# Reading an antibody interface through its substitutions

The target was a homeodomain-like domain-containing protein from Saccharopolyspora: MTERPDARPVTDRVRYRACLLGEQPAEVLDQADRERLVLALHALGWTDEQIAAHTRMTSYTTARIRARIGLAPRRPKARTT

The starting antibody Fv was: VH: EVQLVESGGGLVQPKGSLKLSCAASGFTFSSSFMNWVRQAPGKGLEWVARIANKPDGYVTYYADSVKDRFTISRDDSQSMLYLQMNNLKTEDTAMYYCVRFMMFYWGQGTSVTVSS VL: DIQMTQSPASLSASVGETVTITCRASGNIGKVLAWFQQKQGKSPQLLVYNAYFRDDGVPSRFSGSGSGTQYSLKINSLQPEDFGSYYCQHDSREVTTFGGGTKLEIK

Backbone model:
């Protein structure tokens, strides 16, 4: 069974933390850390568009990363109030 | 350096109203989701409300315990976060913290006491 | 919504001991879990995010672990400054949930 991206060491903790907080664009990260970033933000329930805006990637790039790591797209929840 | 400074707490009677403020500095405020978290005396942490950033249209989210009584808002031009609290109850008595997205940065808190 | 069950609620330990605090989530949270320390009279401080990563300045005696629904914070070789309260936290876009807390007291 292949380990999930979040099981591997982060290559650059400072840059990863900054990207997670939305302070730096995801392009400063290597591929493994971008996958970890997408995994973490997807687990928050974010759509590809929301992840893309936060990380300053395209929605297309976000969707490609999400699909590569085996995650279904999120749908925005309808608001009731 | 990130700083979050809450104000506006105090003593208020039940069914009263109070508005809390949080002055933020040291980061791009308009890009960050912001939260209020509270802690009743001697109790644990309870998330209260969240407001999204400008790109996400400032969508708001509330804990069930405060829904329809509290309103979170923000003013990005002044880097201010607000919590309007209406119809206050004794169980709203707590220290209220201003907290940046993913809880990496917390203010010092402002105390609210709801008592007859 | 995800519920977080934290245990134990209180814990007495001596300086130099190793302790473990656990959180169980009501569903898979994908390692989107953080640990906070709150010293008496102070704001909470982040220790660990994404289940595993110590924040800047956090001593290496703190370590996080877990996956799926089960997560732990381990504190090796307790120091006097480690006594206080500890909280786990799960975050989603719409809701934040804290564990009930663990008060760590000197024995």
């Amino acid at each position: 069974m292949t380990e999930r991206p979040d099981a591997r060491p982060v290559t650059d903790r400072v840059r990863y933390r900054a990207c997670l907080l939305g302070e730096q664009p995801a392009e400063v990260l290597d591929q493994a850390d971008r996958e970890r970033l997408v995994l973490a933000l997807h687990a928050l329930g974010w759509t590809d568009e929301q992840i893309a805006a936060h990380t300053r990637m395209t929605s297309y790039t976000t969707a490609r990363i999400r699909a590569r790591i085996g995650l279904a797209p999120r749908r925005p929840k309808a608001r009731t109030t | 350096e990130v700083q979050l400074v809450e104000s506006g707490g105090g003593l208020v009677q039940p069914k009263g109203s109070l508005k809390l403020s949080c002055a933020a500095s040291g980061f791009t405020f308009s890009s960050s989701f912001m939260n209020w978290v509270r802690q009743a005396p001697g109790k644990g942490l309870e998330w209260v409300a969240r407001i999204a950033n400008k790109p996400d249209g400032y969508v708001t989210y509330y804990a069930d315990s405060v829904k329809d009584r509290f309103t979170i808002s923000r003013d990005d031009s002044q880097s201010m976060l607000y919590l309007q609290m209406n119809n206050l109850k004794t169980e709203d008595t707590a220290m209220y913290y201003c907290v940046r997205f993913m809880m990496f940065y917390w203010g010092q808190g402002t105390s609210v006491t709801v008592s007859s | 919504d995800i519920q977080m069950t934290q245990s134990p609620a209180s814990l007495s330990a001596s300086v130099g001991e190793t302790v473990t605090i656990t959180c169980r989530a009501s569903g898979n949270i994908g390692k989107v879990l953080a640990w906070f320390q709150q010293k008496q009279g102070k704001s909470p401080q982040l220790l660990v995010y994404n289940a595993y990563f110590r924040d800047d300045g956090v001593p290496s005696r703190f370590s996080g672990s877990g996956s799926g629904t089960q997560y732990s914070l381990k504190i090796n070789s307790l120091q006097p400054e480690d006594f206080g309260s500890y909280y786990c936290q799960h975050d989603s876009r719409e809701v934040t949930t804290f564990g009930g807390g663990t008060k760590l007291e000197i024995k």

The site centred on the target's helical residues L20, L21 and L44 and the loop residue W46, a hydrophobic group accompanied by charged residues such as R13, R17, E23 and K77. Numbering runs sequentially along each chain, without an antibody scheme. Every structure and binding effect here was computed, not measured at the bench. Each step was compared with the parent sequence, the best design up to that point.

## 1. Light S92Y

Light S92, in CDR-L3, only grazed target L44. With tyrosine, predicted binding was stronger, and this became the parent sequence. The ring lay against target L44 and G45, probably covering surface that serine could not reach. Neighbouring light R93 gained a hydrogen bond to the target's G45 backbone and let go of Q50.

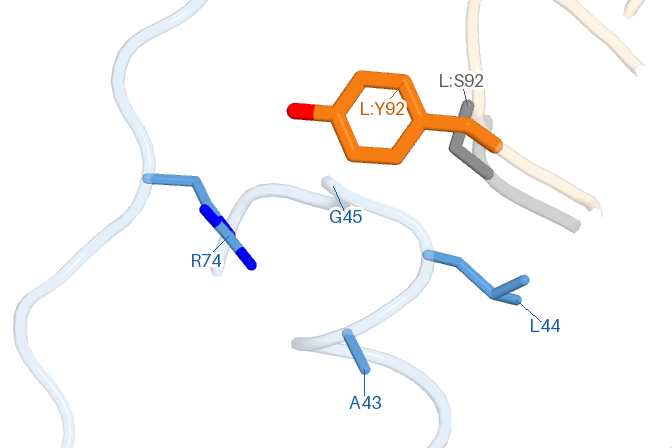
Light S92Y near target L44 and G45, with the old side chain gray, the new one orange and target residues blue. Dashes in these pictures mark polar contacts in a single prediction; the discussion ignores those that don't recur across predictions.

## 2. Light F53Y

In CDR-L2, light F53 rested against target V10, Y16 and R36. Tyrosine outperformed it in silico and was carried forward. The ring kept V10 and Y16 but lost R36, so the contacts did not explain the gain.

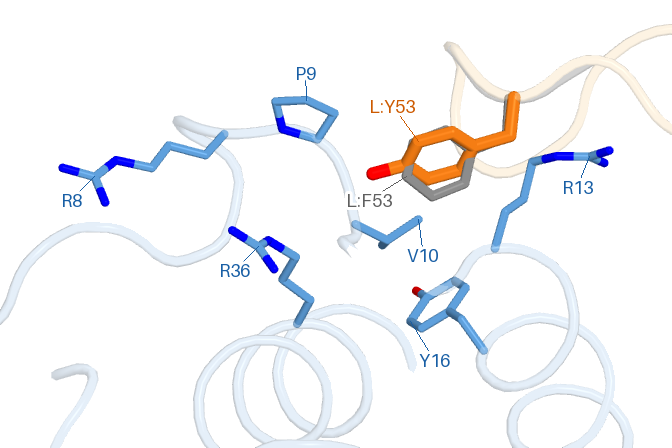
Light F53Y among target V10, R13, Y16 and R36.

## 3. Light Y49F

The framework residue light Y49 sat against target Y16, R17 and L20. Without its hydroxyl, the modelled interaction got weaker, and tyrosine stayed. Phenylalanine touched the same residues, but light R54 lost its backbone hydrogen bond to target R13. The hydroxyl may have helped position the adjoining loop.

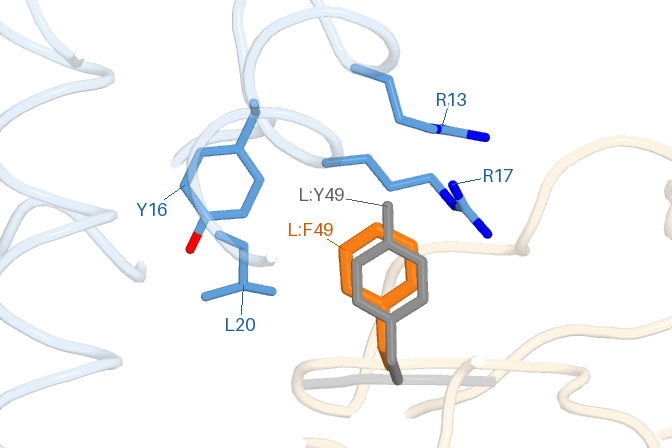
Light Y49F beside target Y16, R17 and L20.

## 4. Light R93S

Light R93, in CDR-L3, lay over target G45 and W46, hydrogen-bonded to the G45 backbone, and made a backbone-to-backbone bond with L44. Serine underperformed badly in silico and was dropped. The complex could not be placed with confidence, perhaps because so short a side chain left W46 uncovered.

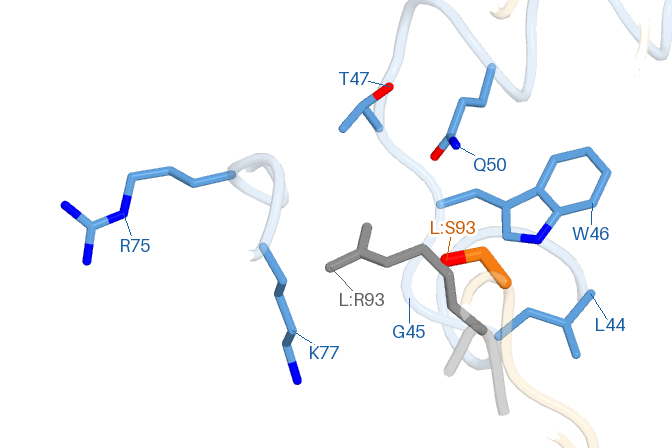
Light R93S near target L44, G45 and W46.

## 5. Heavy G57K

Heavy G57, in CDR-H2, had no lasting contact with the target. Lysine left predicted binding essentially unchanged and was not adopted. It found no steady partner either, which probably explained the indifference.

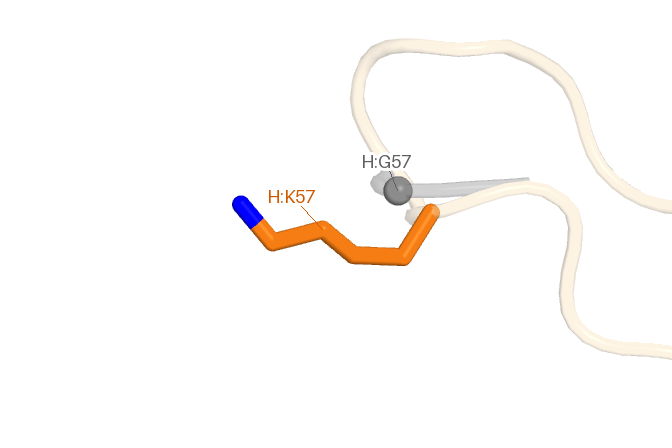
Heavy G57K, with no target residue close enough to draw.

## 6. Light R54Y

Light R54, in CDR-L2, shared a backbone hydrogen bond with target R13. Predicted binding was much weaker with tyrosine, so arginine remained. The ring met target R4, and other contacts formed with R4, P5 and L21. However, light K31 lost its salt bridge to target D6, and light N50 its hydrogen bond to Y16. The target's N-terminal stretch had apparently rearranged at the expense of better interactions.

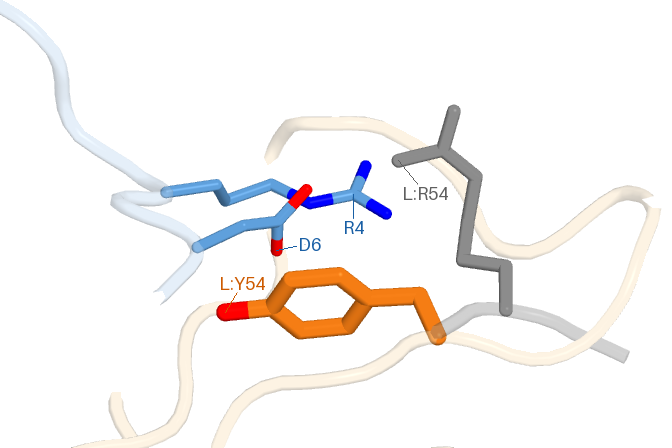
Light R54Y with target R4 and D6.

## 7. Heavy F104R

In CDR-H3, heavy F104 covered target R17, L20 and L21. Arginine made the modelled interaction far weaker and was discarded. No reliable arrangement emerged. A positive charge was probably ill suited to two leucines and another arginine.

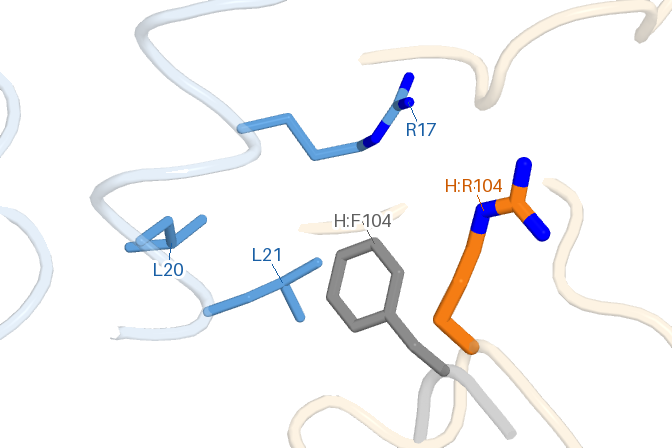
Heavy F104R beside target R17, L20 and L21.

## 8. Heavy M102I

Heavy M102, also in CDR-H3, leaned on target L20. Isoleucine performed about equally in silico, and the parent sequence stood. The new residue touched target L44 and W46, while heavy M103 took over R17, L20 and L21 from heavy F104. The loop seemed to have shifted, trading one hydrophobic cover for another.

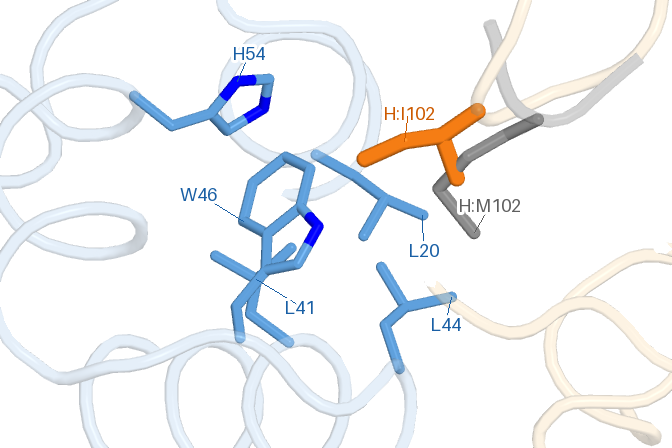
Heavy M102I among target L20, L44 and W46.

## 9. Heavy F33P

Heavy F33, in CDR-H1, touched target W46. Proline made little difference to predicted binding and was not kept. The contact disappeared, but it may have been dispensable because heavy F101 and light R93 also covered that tryptophan.

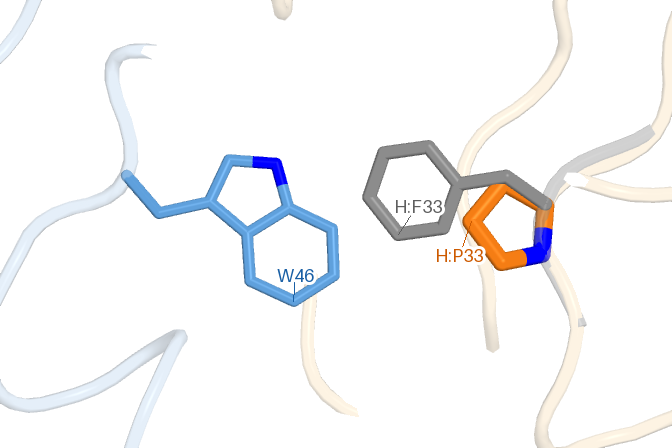
Heavy F33P near target W46.

## 10. Light D91R

Light D91, in CDR-L3, lay against target L44. With arginine, the design underperformed severely in silico and was set aside. The complex had no dependable geometry. Extra bulk beside L44 or the reversed charge could have been responsible, and this substitution could not separate them.

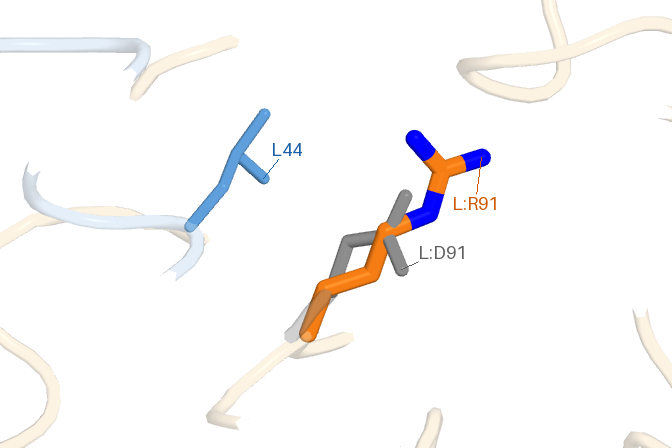
Light D91R near target L44, with the variant laid onto the earlier design's pose.

## 11. Heavy F101H

From CDR-H3, heavy F101 reached target L44, W46 and H54. Histidine gave far weaker predicted binding, so phenylalanine stayed. The model could not settle on a binding mode, suggesting that this largely nonpolar patch disfavored a polar ring.

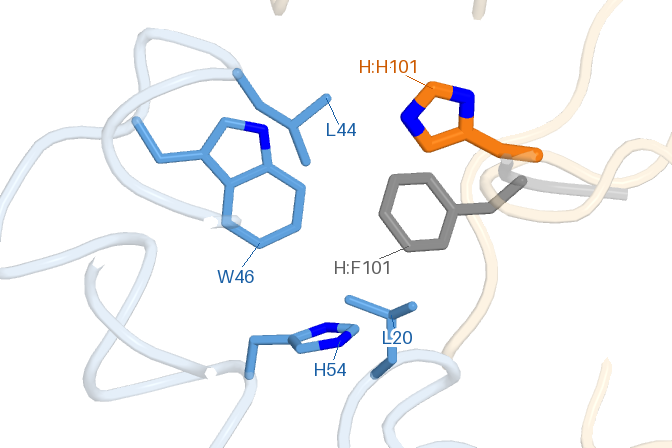
Heavy F101H among target L44, W46 and H54.

## 12. Heavy F101L

The same heavy F101, against target L44, W46 and H54, was next replaced by leucine. The modelled interaction held roughly steady, and the parent sequence was retained. Leucine kept target W46 and exchanged the other contacts for L21. Taken with histidine, this suggested that hydrophobicity mattered more than aromaticity.

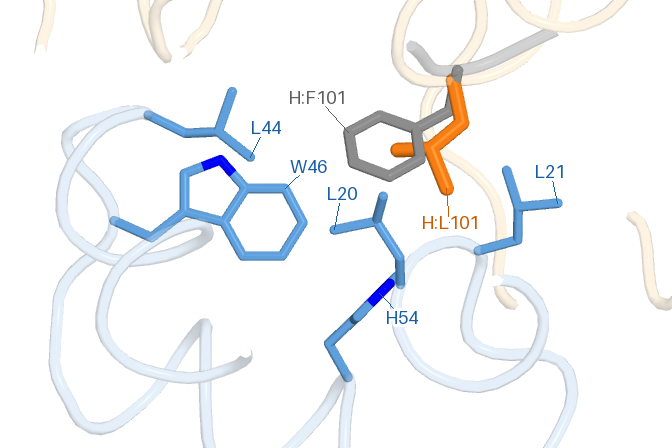
Heavy F101L among target L21, L44, W46 and H54.

## 13. Light Y49T

This step returned to light Y49 and its contacts with target Y16, R17 and L20. Threonine was rejected, as predicted binding was much weaker. It made no steady contact, and the antibody shifted. Light R93 regained target Q50, but heavy F101 lost L44, heavy F104 lost L20 and light K31 lost its packing with D6. Since phenylalanine had cost less, the ring probably braced the wider interface.

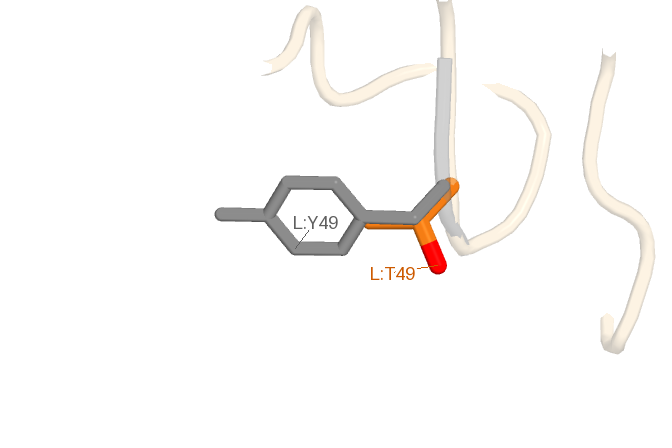
Light Y49T, with the old binder laid onto the new pose and no target residue close enough to draw.

## 14. Light D56E

Light D56, in CDR-L2, formed a salt bridge with target R13. Glutamate came out about level in silico and was not taken forward. The longer acid merely brushed target R17, and both the bridge and light R54's backbone bond to R13 disappeared. Neither seemed essential, so losing that bond was unlikely to be the whole explanation for light Y49F.

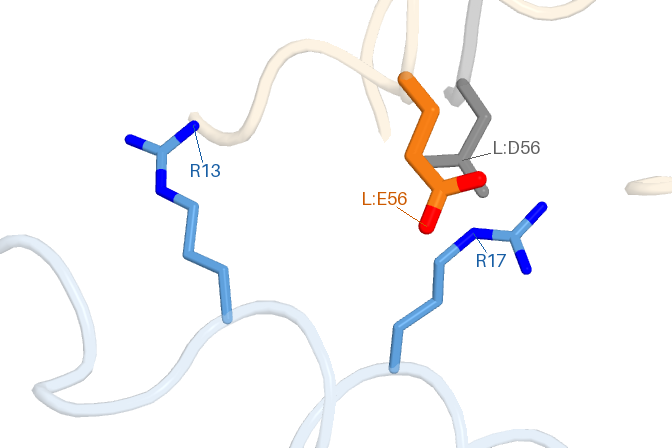
Light D56E near target R13 and R17.

## 15. Heavy P55I

In CDR-H2, heavy P55 made only glancing contact with target A53. Predicted binding hardly moved with isoleucine, and proline remained. Isoleucine fitted more closely against A53, while light Y53 lost target Y16. A small gain at the edge may have been offset elsewhere.

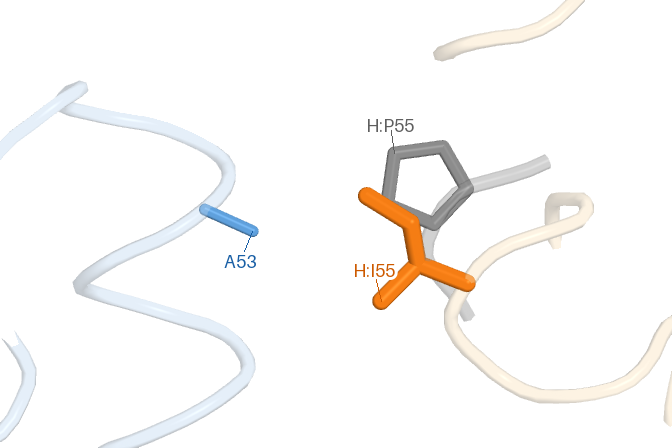
Heavy P55I beside target A53.

## 16. Light R93I

Light R93 still covered target G45 and W46, with hydrogen bonds to the L44 and G45 backbones. The modelled interaction got stronger with isoleucine, giving a new parent sequence. The packing and the L44 bond survived, although the G45 bond did not. Given the serine result, arginine's useful feature had probably been its hydrocarbon stem, a role isoleucine could fill without a charge near target K77.

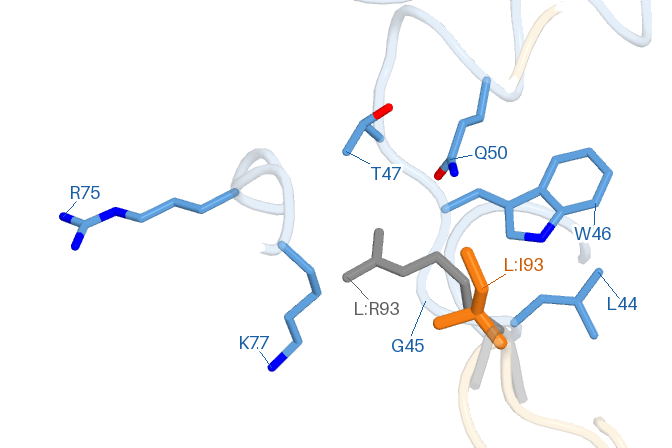
Light R93I near target L44, G45, W46 and K77.

## 17. Heavy Y105V

Heavy Y105, in CDR-H3, hydrogen-bonded to target R17. Valine underperformed by a wide margin in silico and was not retained. It made no stable contact, heavy R100 lost a hydrogen bond to the target's L21 backbone, and light Y53 lost target R13. Tyrosine's reach and polar tip probably helped hold this region together.

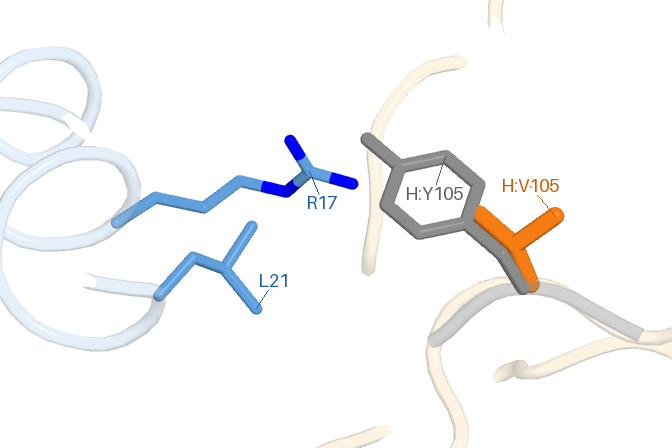
Heavy Y105V near target R17 and L21.

## 18. Light I93T

Light I93 rested on target G45 and W46, its backbone bonded to that of L44. With threonine, predicted binding was far weaker, so isoleucine stayed. No trustworthy complex was obtained. Threonine branches like isoleucine but is smaller and polar, so this result, like serine's, pointed to a need for nonpolar bulk.

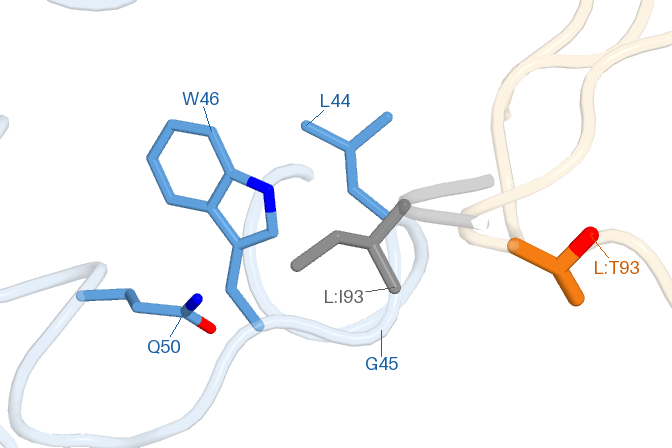
Light I93T near target L44, G45 and W46, with the variant laid onto the earlier design's pose.

## What this target wants

The best design carried light S92Y, F53Y and R93I. It far outperformed the start in silico, with a confidently modelled interface.

Its sequence was: VH: EVQLVESGGGLVQPKGSLKLSCAASGFTFSSSFMNWVRQAPGKGLEWVARIANKPDGYVTYYADSVKDRFTISRDDSQSMLYLQMNNLKTEDTAMYYCVRFMMFYWGQGTSVTVSS VL: DIQMTQSPASLSASVGETVTITCRASGNIGKVLAWFQQKQGKSPQLLVYNAYYRDDGVPSRFSGSGSGTQYSLKINSLQPEDFGSYYCQHDYIEVTTFGGGTKLEIK

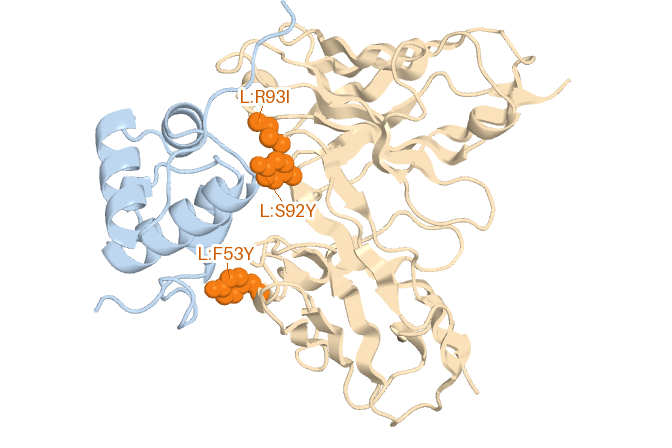
The whole final complex, with the target pale blue, the binder pale orange and side chains that differ from the start as orange spheres.

The predictions favored nonpolar cover over target L44, G45 and W46: tyrosine at light 92, isoleucine at light 93, and phenylalanine or leucine at heavy 101. Around target R17, L20 and L21, they favored phenylalanine at heavy 104 and tyrosines at light 49 and heavy 105. Tyrosine also suited light 53, which in the final model hydrogen-bonded to the target's V10 backbone.

Salt bridges accompanied this core, joining light K31, D55 and E94 to target D6, R17 and K77, respectively, and heavy R100 to target E23. None of these four was substituted directly. Heavy 33, 55, 57 and 102 and light 56 tolerated the replacements tried, without gain.

The predictions argued against small polar residues at light 49 or 93, histidine at heavy 101, valine at heavy 105, tyrosine at light 54, and arginine at heavy 104 or light 91. Above all, they favored covering the target's hydrophobic patch while preserving the polar contacts around it.